Side-chain swaps in a minibinder for a gamma-glutamylcyclotransferase family protein

The target was a gamma-glutamylcyclotransferase family protein from Oscillospiraceae.

Target sequence: MYVFVYGSLMRGYWNHPLLDNEKYAGAATVKGYGLYNVASYPGVVRREGVGVRGELYDVCERTLSVLDQLEDEGDMYIRRAVTAETDEGEAEAFIYVWNGSVREDDYVPLEKLPWKPLKERLERRGLR

Starting minibinder: MDFLESLSIEELIQLAKDFRRKFYELYKKNGSGDFEELLAEIDDEDYVFRSLIAYAIAYKARQ

Computed backbone of the complex, before any changes:
């Protein structure tokens, strides 16, 4: 089962250990969703004409169950099916869609993705 | 580490979710601009602990 991840589950981020034994299937893009900072972590919501960059993993059923619990599926996030685009073609995958409001000022455009943690973004601003 | 080892997988997941809710509630109260530096400090201090929670969850899921 493919899962498309775009935040804390990506390589180098704090939840990635949950995927350490799952098969990395490459960088991917999901269109028709926009990424927003919803806190110190991101969420995606439907948004026409934009996309999200992230990573694709082939996960076992037990790992998917753990991810559903961690993401509070059915409350904070909703798991949905999407088409992910890779260098090798399209793949069907699950994505965790934010189930709350977003602020337009928190939108992160595709050219600034994959997502970067808040500290890294503030360090870039510290050049001022 | 002894503390995390004593917790069930359900307790570890709840701990991770509690951190997520804490940050979301702080974000909602303070807006994005003025709060970003404070969030970054809190996030950095908790990053290692959140990583350890994720490792503990992964280990217990394999049992």
């Amino acid at each position: 089962m493919y899962v498309f991840v775009y935040g804390s589950l990506m390589r180098g981020y704090w939840n990635h250990p949950l995927l350490d034994n799952e098969k990395y299937a490459g960088a991917a893009t999901v269109k028709g969703y926009g990424l927003y900072n919803v806190a110190s972590y991101p969420g995606v919501v439907r948004r026409e004409g934009v996309g999200v960059r992230g990573e694709l993993y082939d996960v076992c059923e037990r790992t998917l169950s753990v991810l559903d619990q961690l993401e509070d599926e059915g409350d904070m996030y909703i798991r949905r099916a999407v088409t992910a685009e890779t260098d090798e073609g399209e793949a069907e995958a699950f994505i965790y869609v934010w189930n709350g409001s977003v602020r337009e000022d928190d939108y992160v455009p595709l050219e600034k993705l994959p997502w970067k943690p808040l500290k890294e973004r503030l360090e870039r601003r510290g050049l001022r | 580490m002894d503390f995390l080892e004593s917790l069930s997988i359900e307790e570890l997941i709840q701990l991770a979710k509690d951190f997520r809710r804490k940050f979301y509630e702080l974000y909602k109260k303070n807006g994005s601009g003025d709060f970003e530096e404070l969030l970054a400090e809190i996030d950095d201090e908790d990053y290692v602990f959140r990583s350890l929670i994720a490792y503990a969850i992964a280990y217990k899921a394999r049992q």

Every structure and binding effect described here was computed, and none was measured.

The first round swapped binder Asp44 to Glu and Ala61 to Trp, which impaired predicted binding. Glu44 kept the salt bridge to target Lys119. Trp61, near the end of helix 3, kept a backbone hydrogen bond to target Arg62 and added contacts with that residue, Thr63 and Val66. The contacts did not explain the loss.

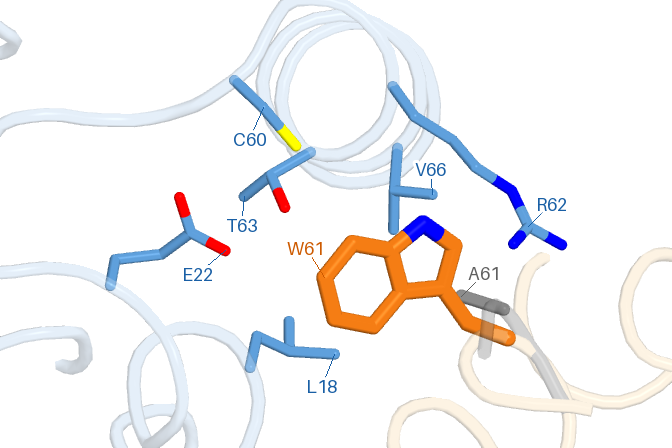
Ala61 to Trp near target Arg62, Thr63 and Val66, with the old side chain gray, the new one orange and target residues blue. In every panel, a dashed line is a polar contact in that particular model; the description keeps to bonds found in a majority of the models.

With binder Arg50 to Lys and Ala58 to Lys, both in helix 3, predicted affinity fell. Lys50 still lay against target Trp14. Lys58 gave up alanine's contact with target Leu18 for a salt bridge to Asp20, perhaps a poor trade, since exposed charge pairs often add little.

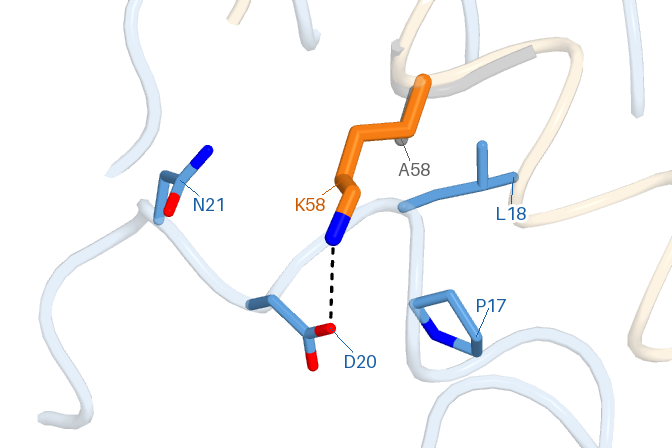
Ala58 to Lys, with target Leu18 and Asp20.

After binder Arg21 to Gln and Arg50 to Gln, modelled binding was better than the baseline's. In helix 1, Gln21 lost the salt bridge to target Asp72 and only grazed Met76. Gln50 stayed against target Trp14 and added a hydrogen bond to it, a plausible source of the gain. Binder Phe23 and Tyr27 also picked up target Ser40 and Arg103, respectively. Both swaps entered the baseline.

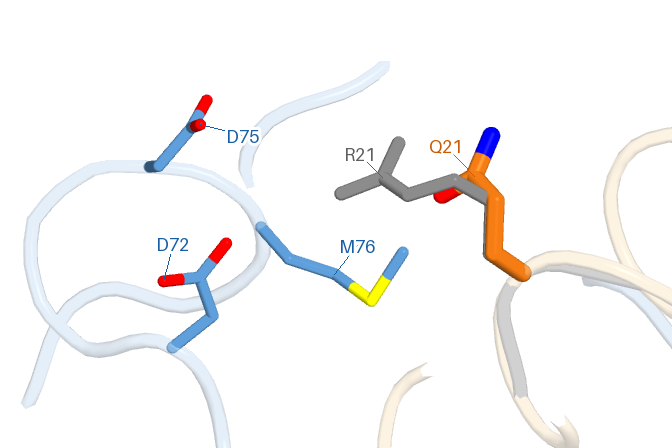
Arg21 to Gln, with target Asp72 and Met76.

A binder carrying Tyr27 to Val and Gln50 to Leu was expected to lose affinity. From helix 1, Tyr27 had touched target Val38 and Ala39 and hydrogen-bonded with Arg103 and Asp106, whereas the short valine reached only Ala39. Leu50 met target Trp14 without the hydrogen bond. Either loss could have mattered.

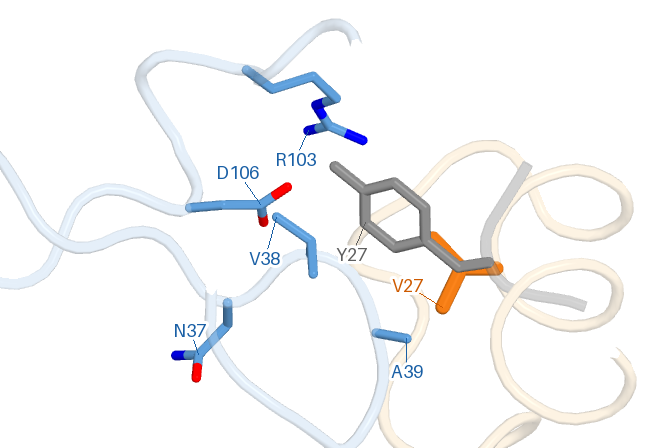
Tyr27 to Val, with target Val38, Ala39, Arg103 and Asp106.

Swapping binder Gly31 to Arg and Glu37 to Ile weakened predicted binding. Loop position 31 brushed target Arg103 before and after, while Ile37 in helix 2 found target Leu127. However, binder Phe23 and Tyr27 lost their holds on target Ser40 and Arg103. Replacing a flexible glycine may have disturbed the neighbouring helix.

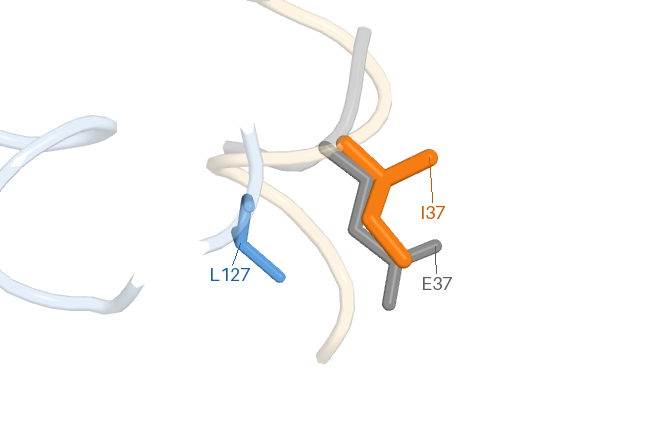
Glu37 to Ile, with target Leu127.

Computed affinity dropped after binder Ser51 to Leu and Ala54 to Met in helix 3. Leu51 added target Pro17 to its Trp14 contact, and Met54 reached beyond Asn15 and Pro17 to Leu18 and Leu70. Binder Gln50, though, no longer nestled against target Trp14, so the extra bulk may have crowded this face.

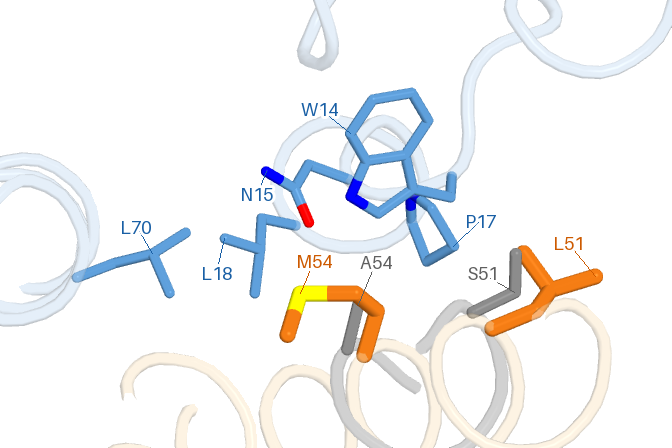
Ser51 to Leu and Ala54 to Met, with target Trp14, Asn15, Pro17, Leu18 and Leu70.

With Ile42 to Tyr and Asp44 to Val, the binder was predicted to bind less well than the baseline. Neither position, around the start of helix 3, held a lasting target contact before or after. Valine is a poor helix former and removed an acid near a basic stretch of the target, but the contacts left the cause open.

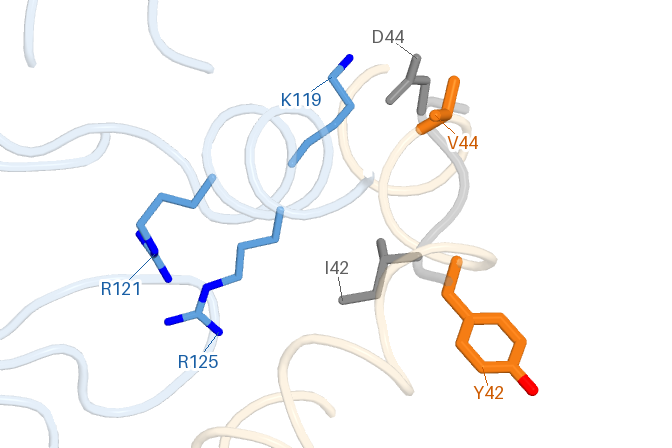
Ile42 to Tyr and Asp44 to Val, with target Lys119, Arg121 and Arg125.

Giving the binder Tyr47 to Trp and Gln63 to Trp lowered its expected affinity. In helix 3, Trp47 kept tyrosine's contact with target Trp14 and added Ser40 and Leu118. The terminal position 63 stayed free of the target. Touching more residues did not help, and the contacts offered no clear reason.

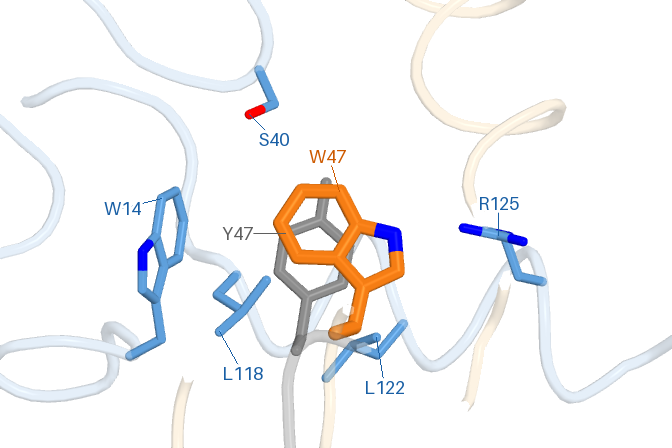
Tyr47 to Trp, with target Trp14, Ser40 and Leu118.

Introduced into helix 1, binder Arg20 to Asn and Tyr24 to Val severely impaired predicted binding, and the complex could no longer be modelled reliably. Arg20 had formed a salt bridge with target Glu71, hydrogen-bonded with Tyr41 and Leu70, and touched Met76. Tyr24 had rested on target Trp98. The shorter replacements probably could not span these gaps, though their separate effects were unknown.

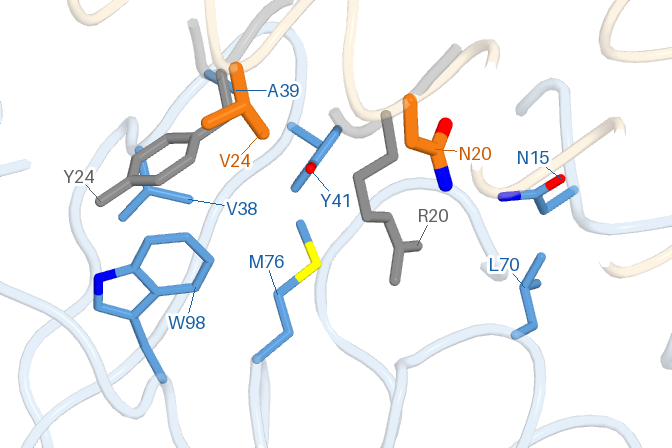
Arg20 to Asn and Tyr24 to Val, with target Tyr41, Leu70, Met76 and Trp98.

Predicted affinity was reduced by binder Ala58 to Gly and Arg62 to Leu. Their contacts with target Leu18 and Asn21, respectively, became marginal. Glycine also tends to destabilize helices, so the end of helix 3 may have loosened.

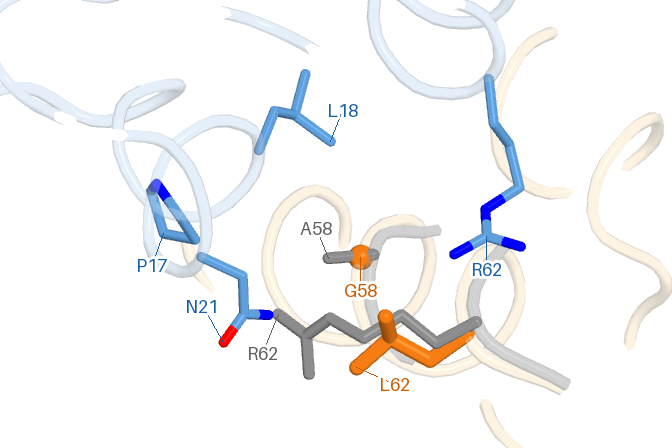
Ala58 to Gly and Arg62 to Leu, with target Leu18 and Asn21.

Modelled binding after binder Ala16 to Leu and Tyr47 to Leu surpassed the baseline's. In helix 1, Leu16 settled against target Leu70, which alanine had scarcely reached. Leu47 kept target Trp14 and added Leu118 and Leu122. Leucine's branched, nonpolar shape may have fitted these hydrophobic spots well. Elsewhere, binder Tyr27 gained another hydrogen bond to target Arg103, while binder Ala58 left target Leu18. Both swaps were carried forward.

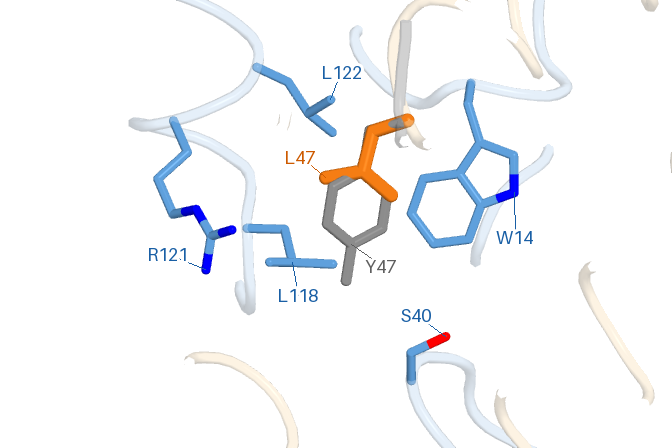
Tyr47 to Leu, with target Trp14, Leu118 and Leu122.

Once the binder carried Leu26 to Gln in helix 1 and Glu37 to Ile in helix 2, its expected affinity declined. Neither position engaged the target consistently in either form, so any explanation lay outside the direct contacts.

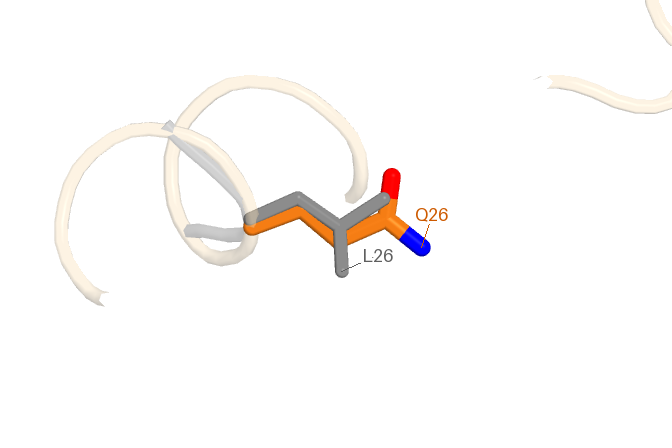
Leu26 to Gln, with no target residue near enough to draw.

Pairing binder Glu37 to Ile with Asp43 to Gln also hurt predicted binding. Ile37 skimmed target Leu122, and loop position 43 lost a faint contact with target Arg121. Binder Tyr27 dropped a hydrogen bond to target Arg103, and binder Val48 and Ser51 parted from target Arg125 and Leu127, suggesting a shifted fit.

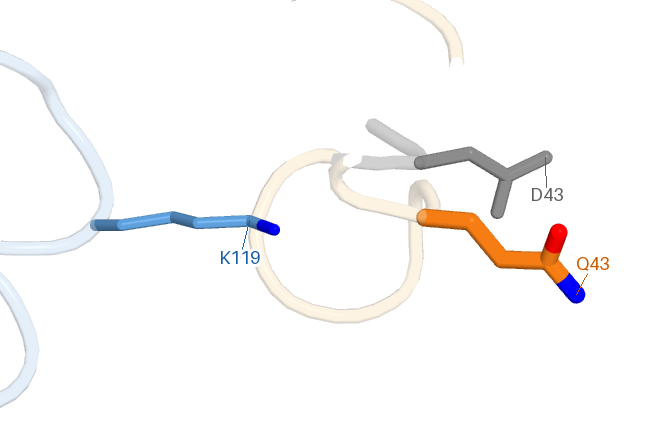
Asp43 to Gln, with target Lys119.

Computed affinity after binder Lys28 to Gln and Asp43 to Gln was lower. Their light contacts with target Arg103 and Arg121, respectively, disappeared. Binder Tyr27 again lost a hydrogen bond to target Arg103, and binder Phe35 left target Asn37 and Pro117, so the cost may have been indirect.

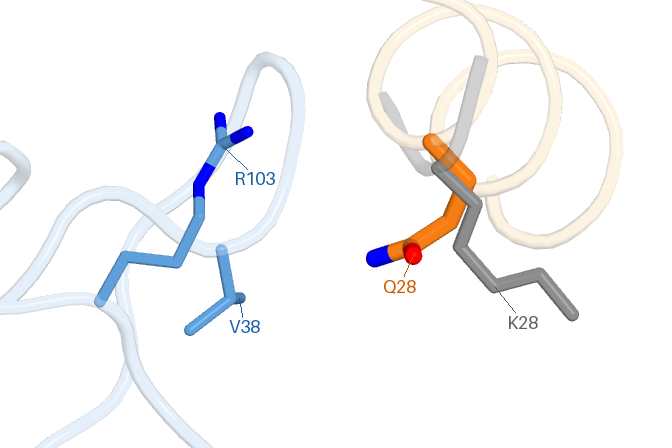
Lys28 to Gln, with target Val38 and Arg103.

With binder Lys22 to Tyr and Asp43 to Gln, predicted binding was about on par with the baseline, which was retained. Position 22 in helix 1 stayed clear of the target, and Gln43 brushed target Arg121 as aspartate had. This hinted that Gln43 was tolerable and that its partner swaps caused the two preceding losses.

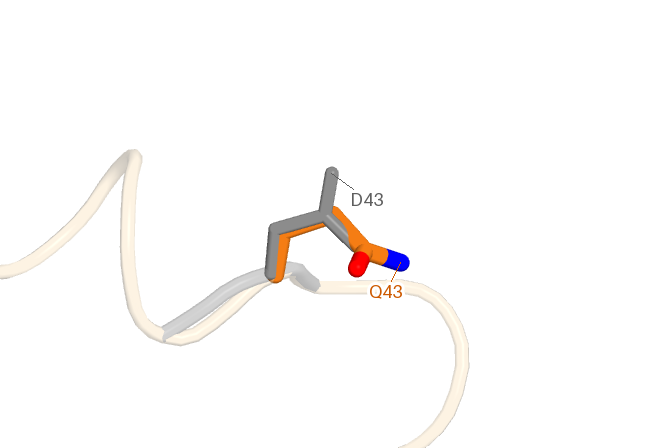
Asp43 to Gln, with no target residue near enough to draw.

For a binder carrying Gly33 to Glu and Leu38 to Ala, expected affinity went down. Loop residue Gly33 had lain close to target Asp105 and Asp106, where another acid would likely be repelled, and Glu33 made no lasting contact. In helix 2, Ala38 lost leucine's contact with target Ala39. Binder Tyr27 also lost a hydrogen bond to target Arg103.

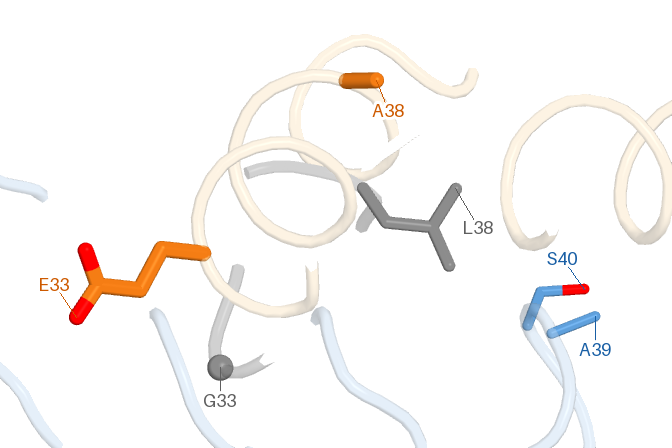
Gly33 to Glu and Leu38 to Ala, with target Ala39 and Ser40.

The best design combined Ala16 to Leu, Arg21 to Gln, Tyr47 to Leu and Arg50 to Gln. It was predicted to bind far better than the start, with a confidently modelled interface.

Final minibinder: MDFLESLSIEELIQLLKDFRQKFYELYKKNGSGDFEELLAEIDDEDLVFQSLIAYAIAYKARQ

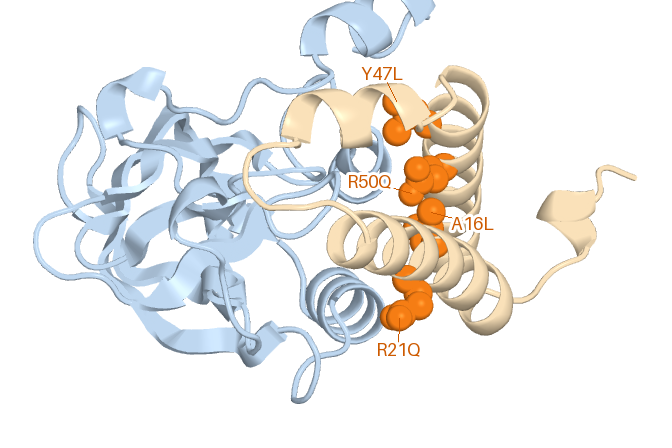
The final complex, with the target pale blue, the binder pale orange and the changed side chains as orange spheres.

Because swaps came in pairs, the lessons for single positions remained inferences. On binder helix 1, the predictions favored long side chains: Arg20 for target Glu71, Tyr41 and Leu70, Tyr24 for target Trp98, and Tyr27 for target Arg103 and Asp106, with nonpolar Leu16 against target Leu70. On helix 3, they favored a medium hydrophobic residue at 47 for target Trp14, Leu118 and Leu122, a neutral hydrogen-bonding one at 50 for Trp14, and small residues at 51 and 54.

The predictions argued against shortening binder Arg20 and Tyr24 together, trimming Tyr27 or Leu38, replacing the loop glycines with charged residues, and adding bulk along helix 3. Every design with Ile37 also fell behind. Extra contacts alone did not reliably improve predicted binding.